The antibody covers a patch of the target, a putative quinol monooxygenase from Acinetobacter, made of two helical stretches and the loops beside them. The two chains and the target are numbered sequentially as shown.

Target: MSAVYLVVGLRAKPEKIDQVRSDLIEVVAPSRKESGCITYELFQDQNDPSLFIFYEHWASEKDQEHHHTFGPHIGFVAQTYL

Starting VH and VL: VH: EVQLVESGGGLVKPGGSLKLSCTASGFTNNVDRQSWVRQTPEKRLEWVAFIIVIGNKSYYPDTVKGRFTISRDNAENTLYLQMSSLKSEDTAIYYCARQVLPRKVYWGLGTTLTVSS VL: DIQMTQSPSSLSASLGGRVTITCKASQDINDWLAWYQHKPGKGPRLLIHYTDTLVPGIPSRFSGSGSGRDYSFSISNLEPEDVATYYCLQFYYTFSFGAGTKLELK

Here is the predicted structure of the unmutated complex.
Amino acid sequence: MSAVYLVVGLRAKPEKIDQVRSDLIEVVAPSRKESGCITYELFQDQNDPSLFIFYEHWASEKDQEHHHTFGPHIGFVAQTYL
Amino acid sequence: EVQLVESGGGLVKPGGSLKLSCTASGFTNNVDRQSWVRQTPEKRLEWVAFIIVIGNKSYYPDTVKGRFTISRDNAENTLYLQMSSLKSEDTAIYYCARQVLPRKVYWGLGTTLTVSS
Amino acid sequence: DIQMTQSPSSLSASLGGRVTITCKASQDINDWLAWYQHKPGKGPRLLIHYTDTLVPGIPSRFSGSGSGRDYSFSISNLEPEDVATYYCLQFYYTFSFGAGTKLELK
């Protein structure tokens, strides 16, 4: 109930990998500044460059929900981003 | 390439109703955060509605809550603003907006609503 | 809700000059503040996000700073295309615009 850990995966279209990487990097620094953000890291798979993963650790469900609603936004529903 | 086009504005008497539309083109995927913002004749910008696609949550300021409803049609990529019990202070240019990234927000050119007797 | 007090309401300045606009929030908004430019007949244009982060394509003569409740926006080397109304926007919880600052050139 208190802390929230998330692993969020996204897959870019092959022709958009560089653009997606740039777009996703934009949300990292602002997300780390949010109240209740303990960890917010972006990874790109070394073997599959189209695969991106966010690792997130929030102090509470309320903090994570606030991030989802008002925080830095990746703009697309995760399933359709790819 | 990306466009947002508002429509449905016009002249309405106090107490009347009107539905605005915002049609999006050039987006490759659904956009999660969508908004209506208005500019009053006094040149104030006011947020009037916000919708989050995931979870289907809508938010309104007290000035329009209960009178305005934001909604969308997934199949046609159209955002709506249903307005009722219109007042003269609702006279404004209404813009729709879509946030793709923190620093990438798309805006329409606006549609004008005039509420007058 | 969160109120934004923007000052001044209007400015008149010379080409090549510098202007500063301020916004004060009614509570701490954790740097979640944007600056918009608006010209008649056009949609609003985002200039600065998260207090000080310039949008790609916006000239570096635009700048922002601040923290907590107190925020500032500046334009240096003023050009004719800078004639517009400028607004701060908080997005920490829901959305609140400042009242706007109309900028004119002398």

On the target, the covered helical residues included Q19, D23, E26, V27, P30, S31, K33, E65, H66, H68, T69 and F70. The loop residues were E34, S35 and the run from G71 to F76. The patch was therefore mixed: acidic at D23, E26 and E65, basic at K33, aromatic at F70 and F76, with exposed backbone from H67 to G75.

In the starting model, VH lay over the F70 to F76 side and the D23/E26 helix, while VL covered P30 to S35, H66 and F70. VH R33 sat centrally, hydrogen-bonded to several backbone positions of the target. No binding was measured; the structures and the effects of every change were computed by a prediction model.

## Mutant 1: VH positions 30, 33 and 102, VL position 92

The first mutant carried VH N30M + VH R33L + VH P102R + VL Y92T. Predicted binding was far weaker, and the parent sequence was kept. In the parent, R33 in CDR-H1 hydrogen-bonded to the backbone of H67, H68, T69 and G71 and to H73, and packed against F70 and H73. P102 lay against V27 and P72, Y92 in CDR-L3 contacted H66, and N30 only grazed the G75 to T80 stretch. The model found no reliable placement for the mutant. Leucine cannot form arginine's side-chain hydrogen bonds, which probably contributed, but the four changes cannot be separated.

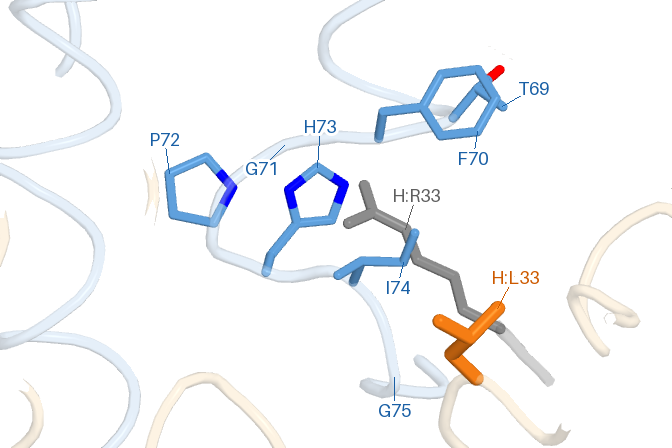
Close-up of VH R33L, with the old side chain in gray, the new one in orange and target residues T69 to G75 in blue. Here and below, any dashes link polar atoms that lie close in one sampled model; some don't hold up in repeat predictions, and the text doesn't count them.

## Mutant 2: VH positions 30, 33, 54 and 101

VH N30R + VH R33I + VH I54Q + VH L101G was tested next on the same parent sequence. It was predicted to destabilize the complex severely, so the parent was again retained. I54 in CDR-H2 had packed on H68 and V77, and L101 in CDR-H3 on D23 and I74. The mutant removed both hydrophobic side chains along with the hydrogen-bonding R33, and no dependable pose emerged. The likeliest reading is a combined loss of nonpolar packing and polar anchoring, with no way to rank the changes.

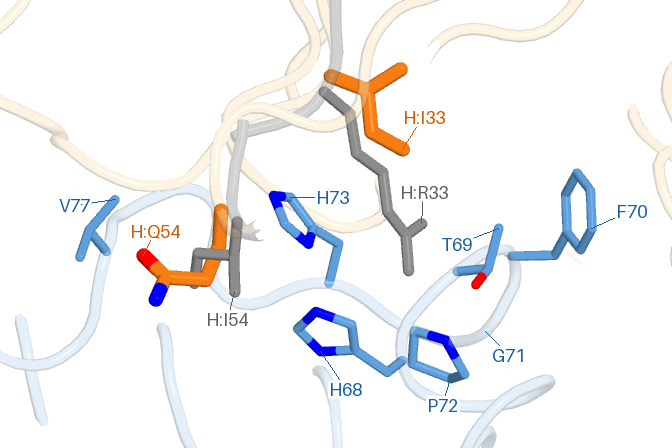
Close-up of VH R33I and VH I54Q, laid onto the pose of the earlier design, with target residues H68 to H73 and V77.

## Mutant 3: VH positions 99 and 100

This mutant combined VH Q99E + VH V100L in CDR-H3. Computed binding went up, and the pair was carried forward as the new parent sequence. Q99 had only brushed G75, and E99 held no lasting contact. L100 kept the packing on F76 but lost the backbone-to-backbone hydrogen bond that V100 had shared with G75. R33 also lost some of its contacts with H68 and F70. On the other chain, VL D31 now packed on K33, and VL W32 packed on P30 and hydrogen-bonded to its backbone. The gain may reflect this closer VL contact, but the model did not show how the CDR-H3 changes produced it, nor which one mattered.

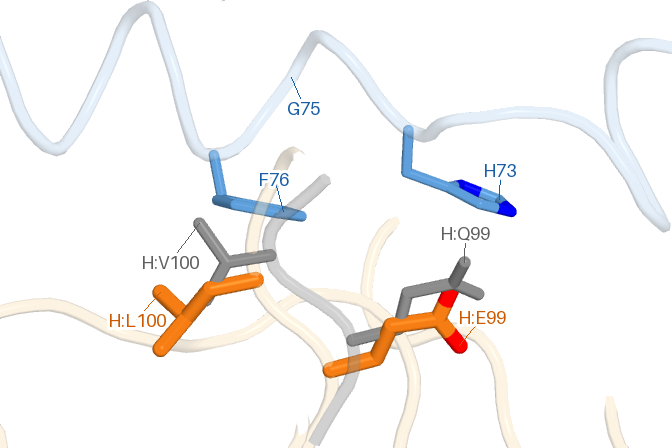
Close-up of VH V100L and VH Q99E, near target residues H73, G75 and F76.

## Mutant 4: VL position 92

VL Y92R was a single change in CDR-L3. Predicted binding was much weaker, and the change was dropped. Y92 had packed on E34 and H66, and its side chain had hydrogen-bonded to the backbone of S35. R92 kept only the hydrogen bond from its own backbone to H66. The VL contacts with P30 and K33 disappeared as well. Arginine's positive charge might have been expected to suit E34, yet no such contact appeared; the loss of the aromatic ring probably mattered more.

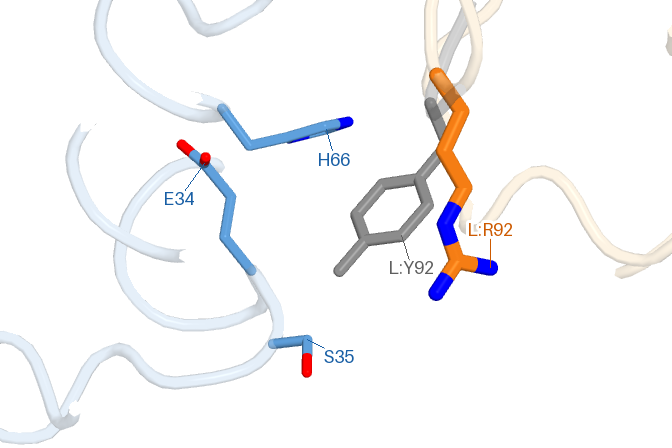
Close-up of VL Y92R, beside target residues E34, S35 and H66.

## Mutant 5: VH position 29

In CDR-H1, VH N29Y replaced a residue that merely skimmed Q79 and T80. Computed binding went down, though less drastically than in mutant 4, and N29 was retained. Locally the tyrosine did more than asparagine: it packed on V20 and F76 and hydrogen-bonded to D23, while R33 regained contacts with H67, H68 and F70. Elsewhere, the salt bridge between VH K57 and E65 was lost, as were the contacts of VL N30 and D31 with K33. The larger side chain may have gained its contacts at the expense of the rest of the interface.

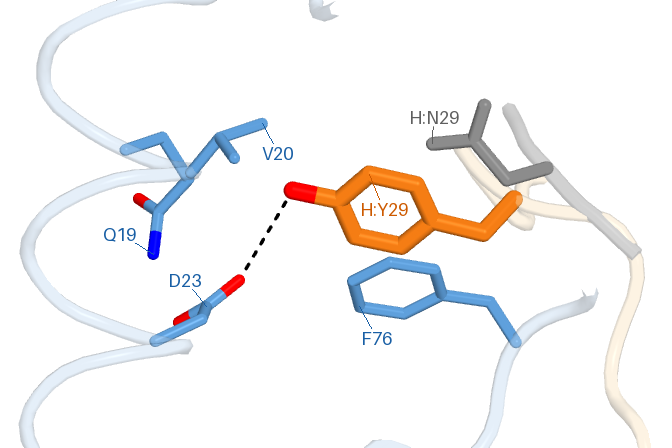
Close-up of VH N29Y, with the old binder laid onto the new pose and target residues Q19, V20, D23 and F76 shown.

## Mutant 6: VH position 59, VL position 31

The changes here were VH Y59S + VL D31Q. Together they were predicted to destabilize the complex strongly, and neither was adopted. In the parent sequence, Y59 in CDR-H2 packed on T69, while D31 in CDR-L1 formed a salt bridge with K33. Serine offered far less surface, and glutamine carried no charge to pair with the lysine. The model gave no trustworthy placement for either new residue, so the damage could not be divided between them.

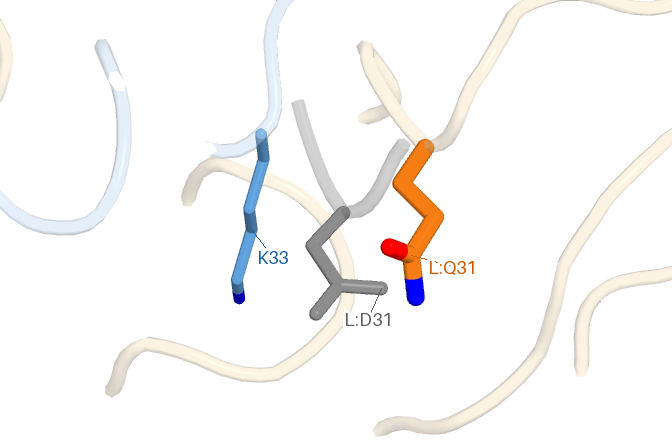
Close-up of VL D31Q, facing target residue K33.

## Mutant 7: VH position 103

VH R103S shortened a CDR-H3 side chain. Predicted binding was stronger, and S103 entered the parent sequence. R103 had formed a salt bridge with E26. S103 replaced it with two hydrogen bonds to the same glutamate, one from its backbone and one from its side chain. R33 also packed on F70 again, and VL Y92 gained a hydrogen bond to S35. Giving up a charge pair might look costly, but the small serine probably let the loop backbone engage E26 directly.

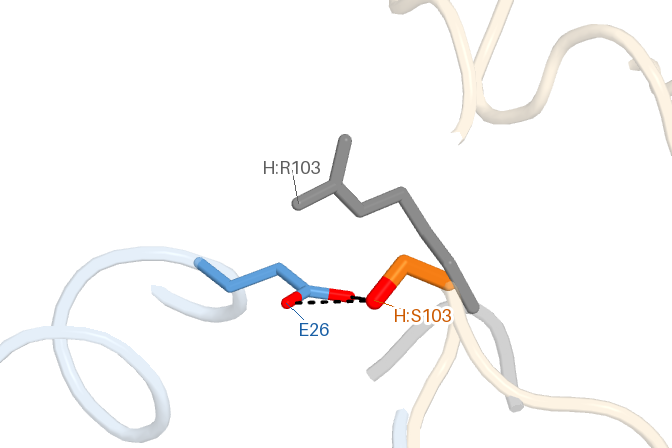
Close-up of VH R103S, next to target residue E26.

## Mutant 8: VH position 101, VL position 92

VH L101I + VL Y92W followed. Computed binding went down sharply, leaving the parent sequence as it was. I101 packed on D23 just as L101 had. W92 kept its contacts with H66 but lost the packing on E34 and both side-chain hydrogen bonds to S35. S103 also lost its backbone hydrogen bond to E26, despite a new salt bridge between VH K104 and D23. Tryptophan kept an aromatic ring but not tyrosine's hydroxyl, a plausible but unproven cause, since L101I was changed too.

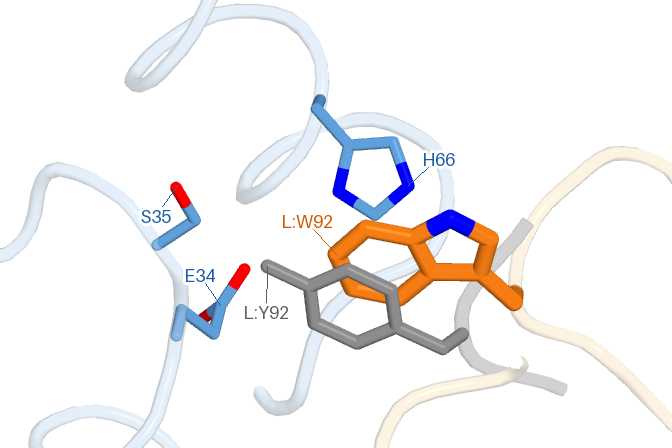
Close-up of VL Y92W, with target residues E34, S35 and H66.

## Mutant 9: VL position 31

VL D31F was tested alone. It was predicted to weaken binding greatly and was not kept. D31 had packed on K33 and formed a salt bridge with it, whereas F31 held no stable contact with the target. VL W32 also lost its packing and hydrogen bond at P30, and Y92 no longer packed on E34. The simplest inference is that an uncharged ring could not replace the negative charge facing K33.

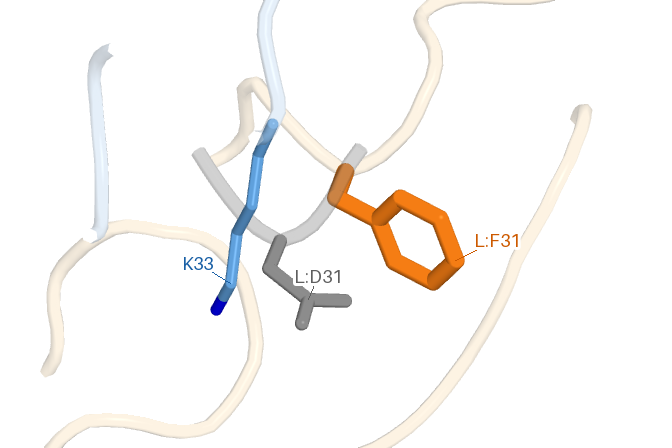
Close-up of VL D31F, at target residue K33.

## Mutant 10: VH positions 52 and 100

With VH I52D + VH L100F, predicted binding was essentially unchanged, and the parent sequence stood. I52 had packed on H73, while D52 only grazed T69. L100 had made slight contact with H73 and I74; F100 restored the backbone-to-backbone hydrogen bond with G75. V31 and Y59 gained packing on F76 and F70, but VL N30 and W32 lost hydrogen bonds to the backbone of K33 and P30. Gains and losses may have cancelled, and the individual effects remain unknown.

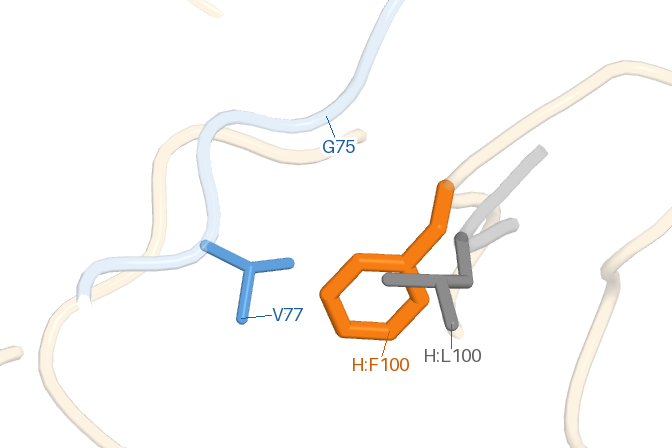
Close-up of VH L100F, near target residues G75 and V77.

## Mutant 11: VH positions 33, 50 and 57, VL position 93

This mutant joined VH R33F + VH F50L + VH K57H + VL Y93I. The complex was predicted to be much less stable, and all four changes were discarded. R33 had hydrogen-bonded to the backbone of T69, F70 and G71. F50 packed on T69 and F70, Y93 packed on F70, and K57 had no lasting contact in this parent. No reliable pose was obtained. The mutant removed R33's hydrogen-bonding group and two aromatic rings near F70, a likely but inseparable set of losses.

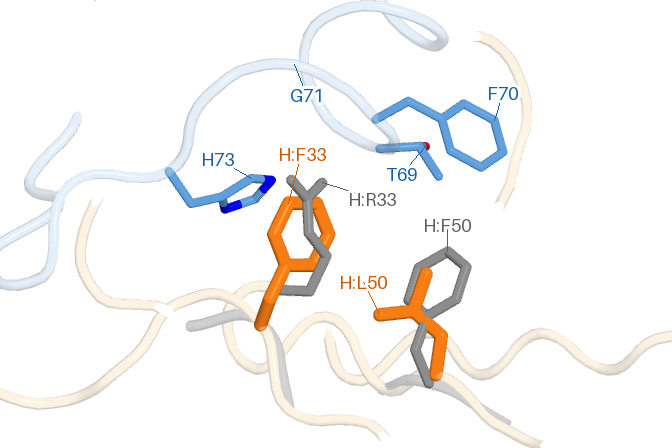
Close-up of VH R33F and VH F50L, laid onto the pose of the earlier design, with target residues T69, F70, G71 and H73.

## Mutant 12: VH positions 30 and 31, VL positions 31 and 50

VH N30H + VH V31Y + VL D31W + VL Y50I came next. Predicted binding was far weaker, so the parent sequence continued unchanged. Neither H30 nor Y31 in VH gained a lasting contact. VL W31 only touched K33, without the aspartate's salt bridge, while I50 still packed on P30 and also reached K33. The neighboring VH T28 and N29 gained packing on F76, but the VL hydrogen bonds to the backbone of P30 and K33 vanished. Loss of the charge pair at K33 is one probable contributor among four changes.

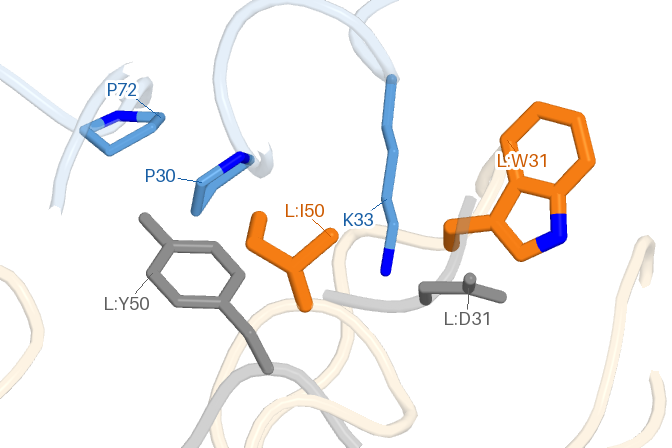
Close-up of VL Y50I and VL D31W, around target residues P30, K33 and P72.

## Mutant 13: VL position 93

VL Y93L isolated one CDR-L3 position. Computed binding fell steeply, and Y93 was retained. The tyrosine had packed on F70, which leucine barely reached. Contacts of VL D31 with K33 and of W32 with P30 were lost too, while VH N29 gained packing on F76 and R33 a hydrogen bond to H73. Leucine is hydrophobic but not aromatic, so the ring itself probably mattered against F70.

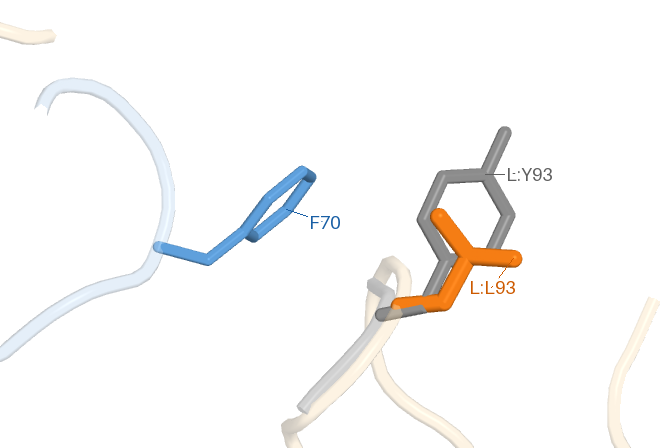
Close-up of VL Y93L, against target residue F70.

## Mutant 14: VL position 50

VL Y50K placed a lysine in CDR-L2. It was predicted to destabilize the complex severely, and the parent sequence was kept. Y50 had packed on P30; K50 had no dependable placement, so its new contacts could not be read. The change removed an aromatic ring and added a positive charge in a region containing K33, and repulsion there is a reasonable suspicion.

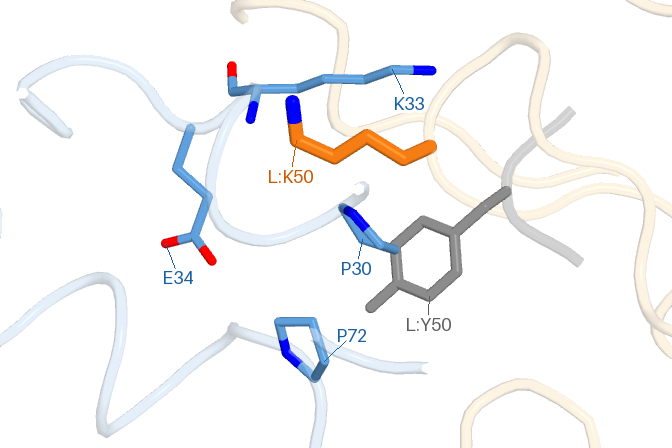
Close-up of VL Y50K, with target residues P30, K33, E34 and P72.

## Mutant 15: VH position 103

VH S103Y revisited the CDR-H3 residue facing E26. Predicted binding was much weaker, and S103 stayed. Tyrosine packed on E26 but made neither of serine's two hydrogen bonds. VH P102 lost its packing on E26, and VL N30 and D31 lost contacts with K33. Tyrosine also has a hydroxyl, so its bulk is the likelier problem.

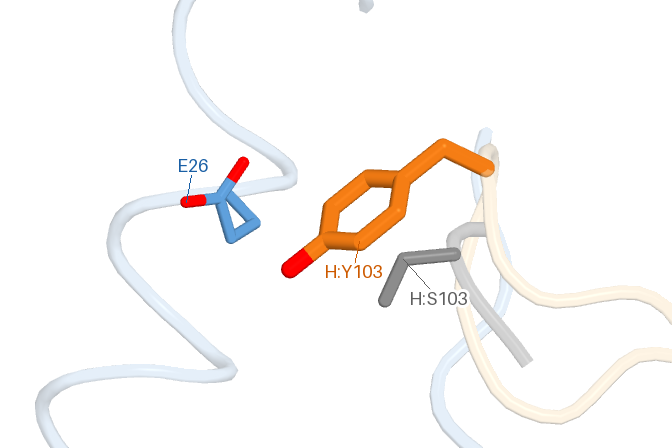
Close-up of VH S103Y, beside target residue E26.

## Mutant 16: VH positions 29, 31 and 100, VL position 32

The last mutant combined VH N29S + VH V31N + VH L100K + VL W32Y. Computed binding went up, and all four changes were adopted. S29 hydrogen-bonded to the backbone of G75 and packed on F76, N31 made a backbone hydrogen bond to H73, and K100 shared a backbone-to-backbone hydrogen bond with G75. The parent residues at these three VH positions had made little or no contact. VL Y32 kept P30 and E34 but gave up H66, F70 and G71, and R33 lost contacts with F70. New polar contacts along the H73 to G75 loop probably outweighed these losses, though no single change can be credited.

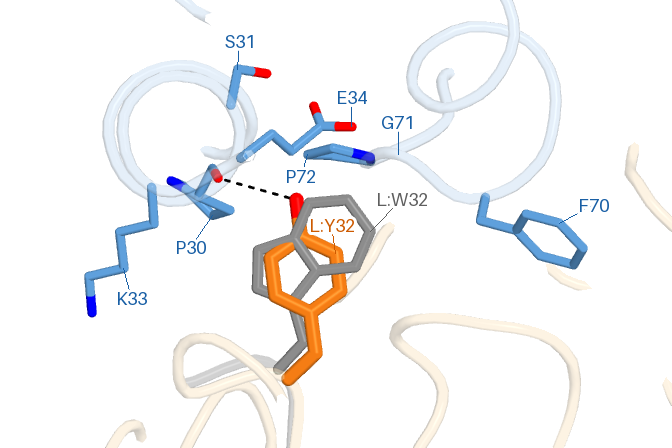
Close-up of VL W32Y, with target residues P30, S31, K33, E34, F70, G71 and P72.

## The final design

The best design overall was mutant 16, which differed from the start by VH N29S + V31N + Q99E + V100K + R103S and VL W32Y. Its predicted binding was far stronger than that of the starting design, and its interface was modelled with confidence.

Final VH and VL: VH: EVQLVESGGGLVKPGGSLKLSCTASGFTSNNDRQSWVRQTPEKRLEWVAFIIVIGNKSYYPDTVKGRFTISRDNAENTLYLQMSSLKSEDTAIYYCAREKLPSKVYWGLGTTLTVSS VL: DIQMTQSPSSLSASLGGRVTITCKASQDINDYLAWYQHKPGKGPRLLIHYTDTLVPGIPSRFSGSGSGRDYSFSISNLEPEDVATYYCLQFYYTFSFGAGTKLELK

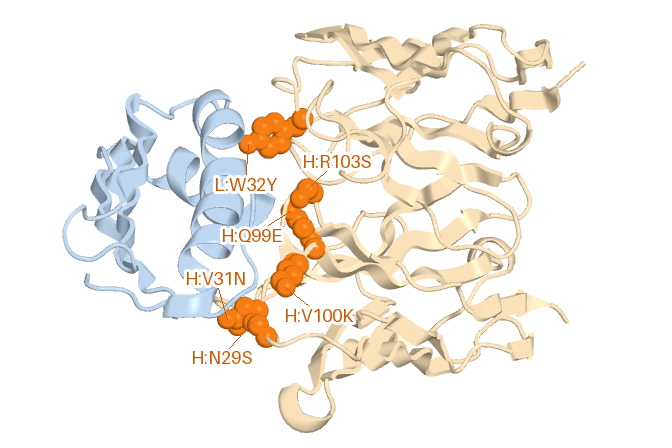
The whole final complex, with the target in pale blue, the binder in pale orange and the side chains that differ from the start as orange spheres.

## What this target wants from a binder

The predictions favored a VL surface matched closely to the P30 to S35 stretch and F70. Position 31 called for a negative charge opposite K33: phenylalanine failed alone, and glutamine and tryptophan failed in combinations. Position 92 favored tyrosine, with both ring and hydroxyl, near E34, S35 and H66. Position 93 needed an aromatic ring against F70, and position 50 should avoid lysine.

On VH, a small polar residue at 103 suited E26 better than arginine or tyrosine. R33 appeared to be a central anchor to the target backbone, but its hydrophobic replacements were only tested alongside other changes. Small polar residues at 29 and 31 were promising near H73 to F76, again without isolated evidence, whereas tyrosine at 29 weakened predicted binding. Position 100 tolerated varied side chains, and its useful contact with G75 came through the backbone.

The predictions thus favored keeping the charge pair at K33 and the aromatic contacts at F70, using small polar groups near E26 and G75, and avoiding bulk that gains one contact while loosening others.